The target was an integrase-like protein from Nocardia. Its site lay across two helices and the neighbouring loops, where small and hydrophobic side chains were interspersed with charged ones.

Target sequence: MNGTGHVLVNVRKFAGGTWSAVCVCGHEVSSRDRSLAVAGLYKHTIDAARPPCPTPHKTRYGTEAEALAAISKFLRRTANGLRPTRTYQCPSGQHWHTTKHPARKNAS

The starting design was a three-helix minibinder of 93 residues: SENERQFEAVAAENRSIGETVKRFVEDGPSLDEALALKKRQERQLEDGVSLMEKLVASPSPDDQRLAQRLAPQLVTLISMFNVTMMIIAKASQ

The predicted pose of the binder on its target:
């Protein structure tokens, strides 16, 4: 068994102008932009190598800025109800989540 | 080395882009500003991918270690690009 199991093995351009980058595991990232296809494949290899997220039902944001943008969208749509107000990095270290809790809370 | 200097340039530009993306999330830009950021990020992505391809092709252990450090930089750049696309969509309304 290979220790990683995830590495970019192929980058191809198809006749319609779409680029495809392929992982050894069979995962494929496609884009009309070659750089996005290749970078997206490397994202897959990193995501696949990390431990699982302990809160798999929460939306996963790749950066704090992405999570903040999601919060801004919620706040602007309505003034009613409880909504996420803060961001935090997932304990797995892979990505970011949002929360409505005012301070770090213990895991439920 | 030349590859290390290129890596440091990529990392520094990513930090600068990140600061701009954060500001745009907080203080919504004009559409022209958001489109300019998208162009800047496209150039940065091209530069980062080109460097990654050079590093992975190199037999040098130092270059292989730089590739490992560069991969999370590319992940960050994709995430920021996704945010910029959301900002553009909002500014287009």

The binder's second and third helices lay along the target stretch from Arg34 to Ile46, while its first and third helices met the stretch from Gly62 to Ala69. All structures and outcomes here were computed, with each verdict resting on a predicted interface score and none on an experiment. Each round made one swap in the baseline, the best design up to that point.

Round 1 changed Ile78 to Gln in the binder's third helix, where the isoleucine had rested against target Ala39. The variant was inferior by the score and was set aside. It could not be placed on the target with confidence, so there were no new contacts to read. A likely reason was that the alanine's methyl group suited a hydrocarbon neighbour and offered an amide nothing to hydrogen-bond with.

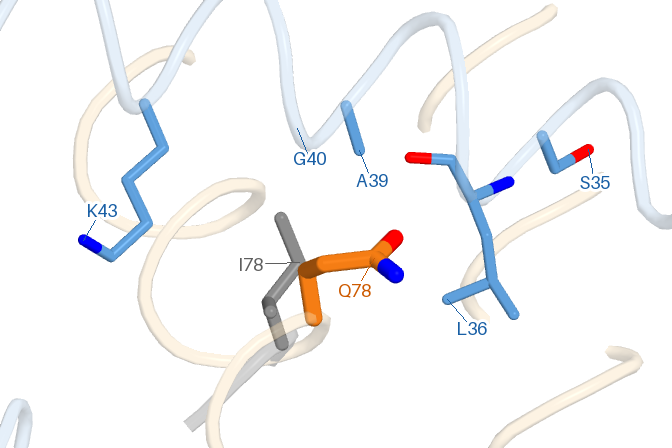
Ile78 to Gln laid onto the baseline pose, with the old side chain gray, the new one orange, and target residues including Leu36, Ala39 and Lys43 blue. Throughout, dashed lines are the polar contacts of just the one model drawn; the text counts only contacts that most of the models share.

Round 2 swapped Ser79 to Asp, one position further along, where the serine had touched target Gly62 and Thr63. The score was about level, and the baseline stayed. The aspartate only grazed target Lys43. Elsewhere, binder Val49 gained target Ala39 and binder Glu42 approached the like-charged target Asp33, while binder Val25 and Val83 lost contacts with the target helix carrying Glu66. These shifts may have roughly cancelled.

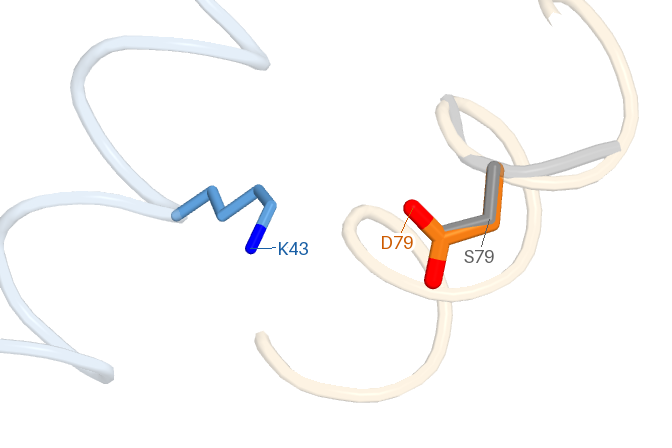
Ser79 to Asp beside target Lys43, with the old binder laid onto the new pose.

In round 3 the swap was Ala91 to Leu, near the end of the third helix, where the alanine had no consistent target contact. The modelled interface improved, and Leu91 was carried forward. The leucine reached target Phe74, probably covering an aromatic surface too distant for alanine. Binder Val21 also met target Ala65, binder Lys22 formed a salt bridge with target Glu64, and binder Ser79 hydrogen-bonded to target Thr63.

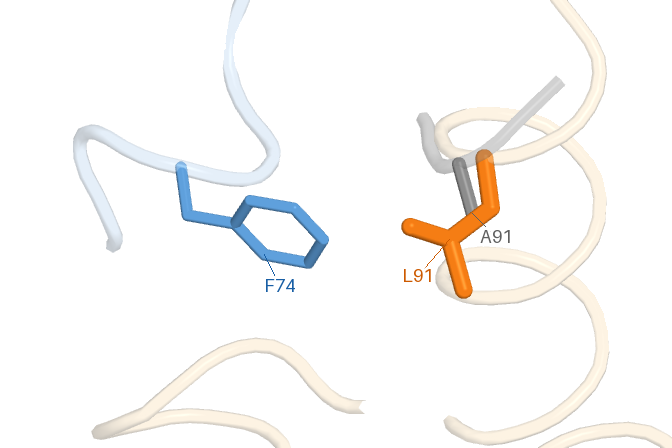
Ala91 to Leu, shown with target Phe74.

Round 4 took Val49 to Trp in the second helix. The valine had sat against target Ser35 and Val38. The modelled interface deteriorated sharply, so valine stayed. No reliable arrangement of the complex emerged. The large indole ring probably could not fit where the two proteins' helices approached so closely.

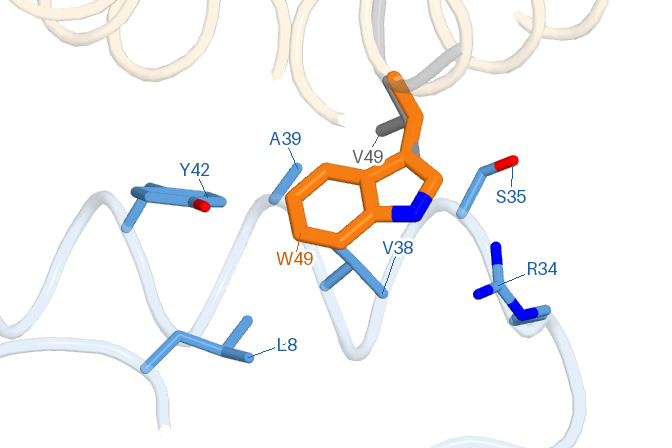
Val49 to Trp overlaid on the baseline pose, among target residues including Ser35, Val38, Ala39 and Tyr42.

Round 5 changed Leu74 to Ala in the third helix, at a position that had leaned on target Tyr42. This variant was far inferior by the score and was dropped. Its position on the target was uncertain. Trimming leucine to a methyl group presumably removed hydrophobic cover from the tyrosine ring, and may also have loosened the binder's own helix packing.

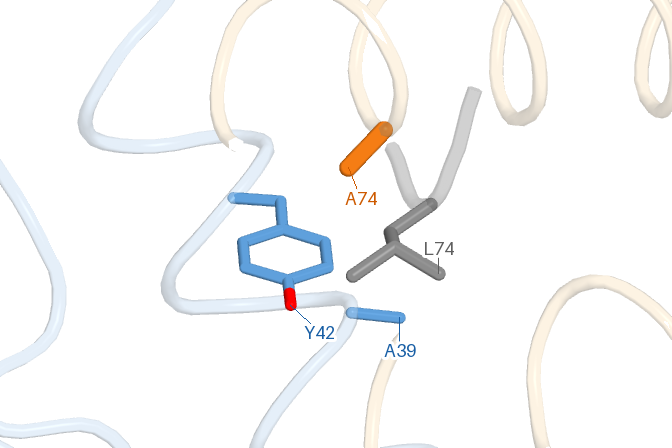
Leu74 to Ala, with target Ala39 and Tyr42.

Round 6 swapped Glu53 to Ile in the second helix, where the glutamate had formed a salt bridge with target Arg34. The result was a large deterioration of the modelled interface, and Glu53 was retained. The prediction settled on no dependable pose. Isoleucine could not pair with the arginine's positive charge, which suggested that the bridge helped hold this edge of the interface in register.

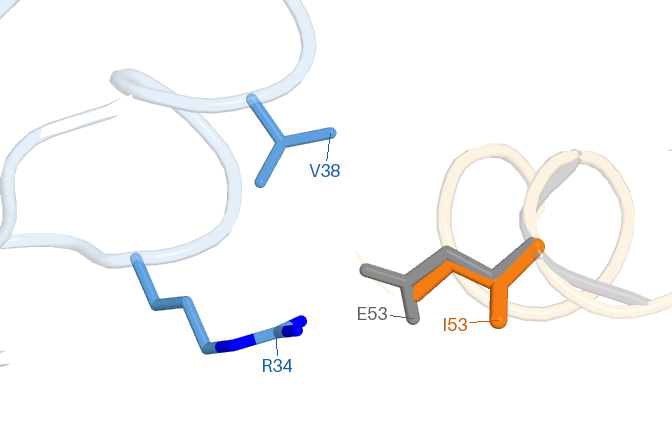
Glu53 to Ile laid onto the baseline pose, near target Arg34 and Val38.

Round 7 tried Val75 to Leu in the third helix. The valine had nestled against target Lys43 and Ile46. By the score, the variant was far inferior to the baseline, which stood. No trustworthy placement was found. Although both side chains were hydrophobic, leucine reached further from the backbone and may have propped the helices apart.

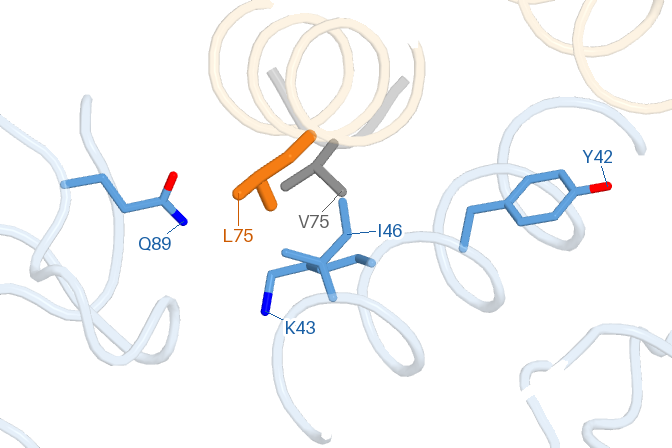
Val75 to Leu, with target Tyr42, Lys43, Ile46 and Gln89.

In round 8, Met80 to Asn altered a third-helix residue that had made no lasting contact with the target. The variant was superior by the score, and Asn80 joined Leu91 in the baseline. The asparagine lay against target Thr63 and hydrogen-bonded to it. A short amide, able to donate and accept hydrogen bonds, plausibly suited this polar loop residue better than a flexible, nonpolar methionine.

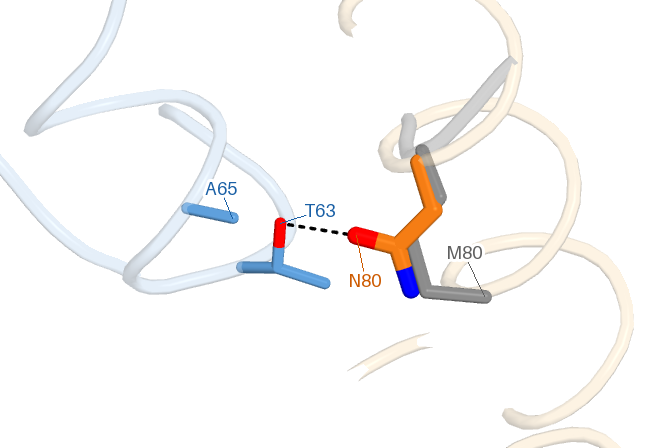
Met80 to Asn, next to target Thr63 and Ala65.

Round 9 changed Leu45 to Phe in the second helix, where the leucine had contacted target Leu36. The modelled interface deteriorated, and the swap was discarded. The ring kept target Leu36 and reached Ala39, but binder Val49 lost that same alanine, and binder Ser79 lost its hydrogen bonds to target Thr63. The rigid ring seemed to have made room for itself by disturbing the fit elsewhere.

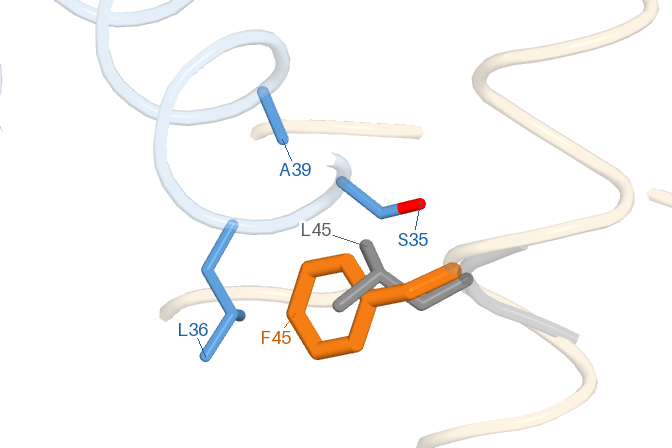
Leu45 to Phe, with target Ser35, Leu36 and Ala39.

Round 10 swapped Val75 to Ala, again at the position facing target Lys43 and Ile46. The modelled interface improved, and Ala75 entered the baseline. Alanine kept both contacts, while binder Ile78 gained target Leu36 and binder Lys22 gained target Ala65. The improvement came even though binder Ser79 left target Gly62 and Thr63, giving up hydrogen bonds, and binder Glu42 neared target Asp33. Alanine ranking above valine, with leucine far below, suggested a tight spot where less bulk let the helices settle together.

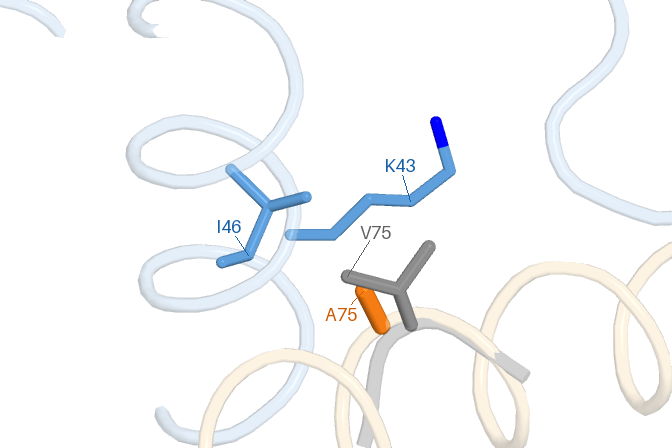
Val75 to Ala, facing target Lys43 and Ile46.

Round 11 took Leu45 to Gln, revisiting the contact with target Leu36. The modelled interface was essentially unchanged in rank, so leucine remained. Glutamine still touched target Leu36, although binder Ile78 no longer did. Taken with the phenylalanine result, this implied that the position was more sensitive to bulk and shape than to polarity.

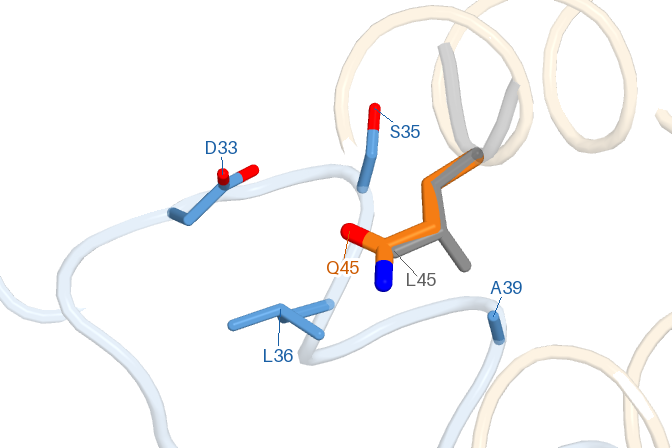
Leu45 to Gln, with target Asp33, Ser35, Leu36 and Ala39.

Round 12 repeated Ser79 to Asp on the current baseline, in which the serine touched and hydrogen-bonded to target Glu66. The variant was neither superior nor inferior by the score and was not kept. The aspartate made a salt bridge with target Lys43 but also sat against the negatively charged Glu66. Attraction on one side probably offset repulsion on the other.

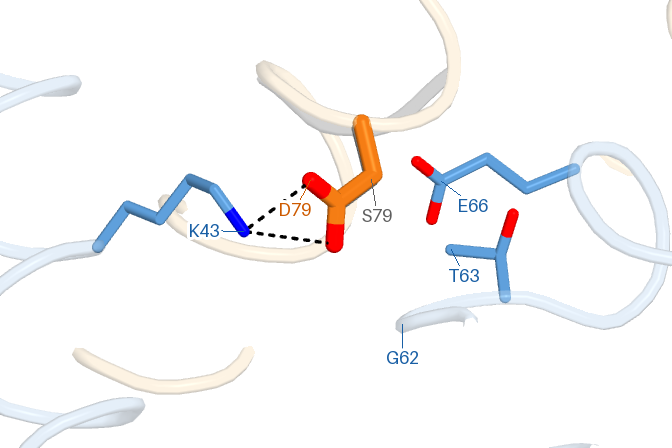
Ser79 to Asp, among target Lys43, Gly62, Thr63 and Glu66.

In round 13 the swap was Glu42 to Met in the second helix, where the glutamate had lain near the like-charged target Asp33. The score held about steady, as did the baseline. Methionine touched target Asp33 and Leu36, and binder Val25 gained a backbone hydrogen bond to target Ser72. However, binder Glu46 now approached target Asp33, so one repulsion may simply have replaced another.

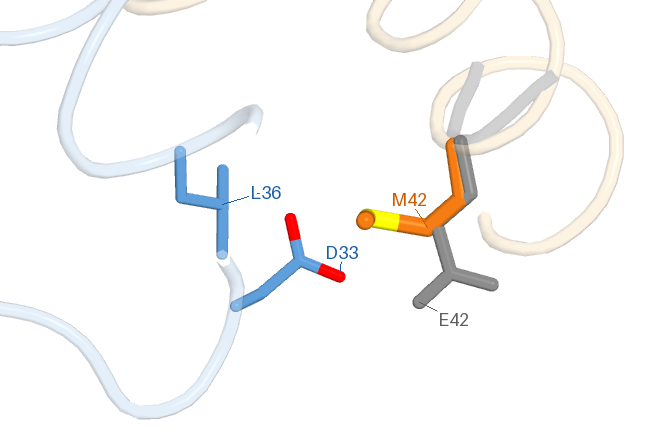
Glu42 to Met, beside target Asp33 and Leu36.

Round 14 changed Lys22 to Met in the first helix. The lysine had stretched along target Glu64, Ala65 and Leu68, forming a salt bridge with the glutamate. The two designs were comparable by the score, and lysine stayed. Methionine preserved the packing without the bridge, and binder Val25 again made a backbone hydrogen bond to target Ser72. The side chain's nonpolar length perhaps mattered more here than its charge.

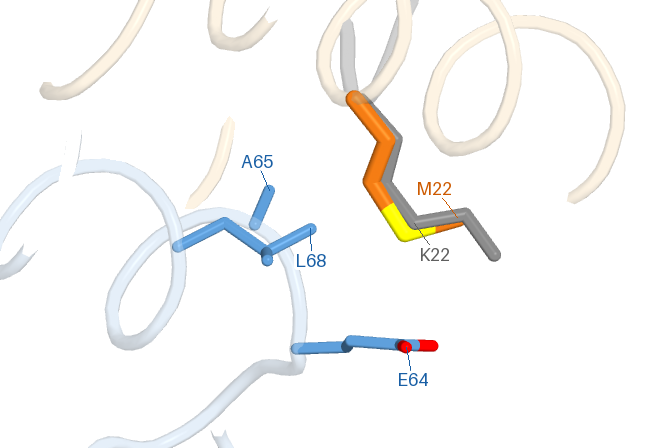
Lys22 to Met, with target Glu64, Ala65 and Leu68.

Round 15 swapped Ser79 to Gln, replacing the hydroxyl that had bonded to target Glu66. The variant proved inferior by the score, so serine was retained. Glutamine touched target Lys43, Gly62, Thr63 and Glu66 but lacked the hydrogen bond, and binder Glu42 moved away from target Asp33. The contacts alone did not explain the decline. Since the shorter aspartate had been tolerated, crowding was a possible cause.

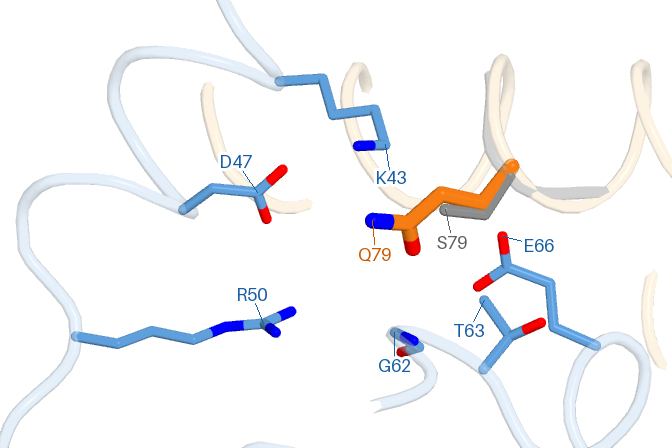
Ser79 to Gln, with target residues including Lys43, Gly62, Thr63 and Glu66.

Round 16 tried Ala36 to Arg in the binder's second helix, at a position with no persistent target contact. The modelled interface neither improved nor deteriorated appreciably, and alanine stayed. Arginine found no steady partner either, presumably because it lay too far from the site.

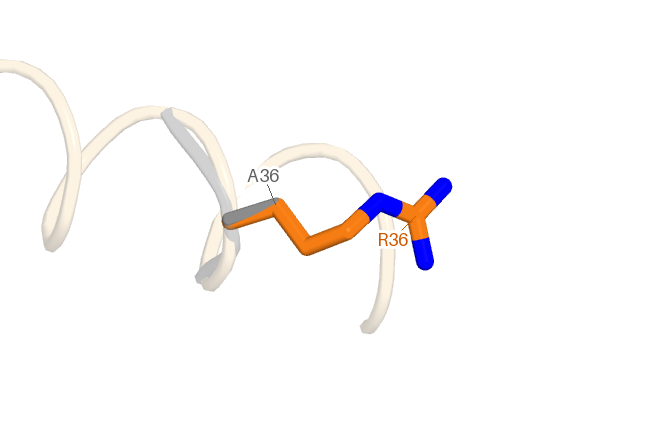
Ala36 to Arg, with no target residue near enough to be drawn.

The best design overall came from round 10 and combined Ala91 to Leu, Met80 to Asn and Val75 to Ala. It was far superior to the start by the score, and its interface was predicted with confidence.

Final sequence: SENERQFEAVAAENRSIGETVKRFVEDGPSLDEALALKKRQERQLEDGVSLMEKLVASPSPDDQRLAQRLAPQLATLISNFNVTMMIIAKLSQ

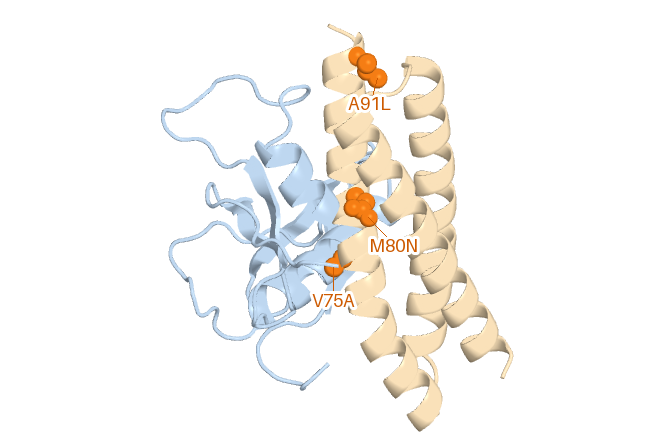
The whole final complex, with the target pale blue, the binder pale orange, and side chains that differ from the start as orange spheres.

The predictions favored a close hydrophobic fit along the target helix running from Arg34 to Ile46. That meant substantial aliphatic side chains at binder Leu74 and Ile78, against target Tyr42 and Ala39 respectively, and compact ones where space appeared tight: valine at binder position 49 and alanine at 75. Around this core they favored an acid at binder position 53 for target Arg34, a short hydrogen-bonding amide at 80 for target Thr63, and a hydrophobic side chain at 91 long enough to reach target Phe74.

The swaps tried at binder positions 22, 36 and 42 made little difference, while position 45 accepted leucine or glutamine and position 79 serine or aspartate. For predicted binding, the changes to avoid in the binder were an aromatic ring at 45 or 49, a longer side chain such as leucine at 75 or glutamine at 79, truncation at 74, a polar amide at 78, and loss of the charge at 53.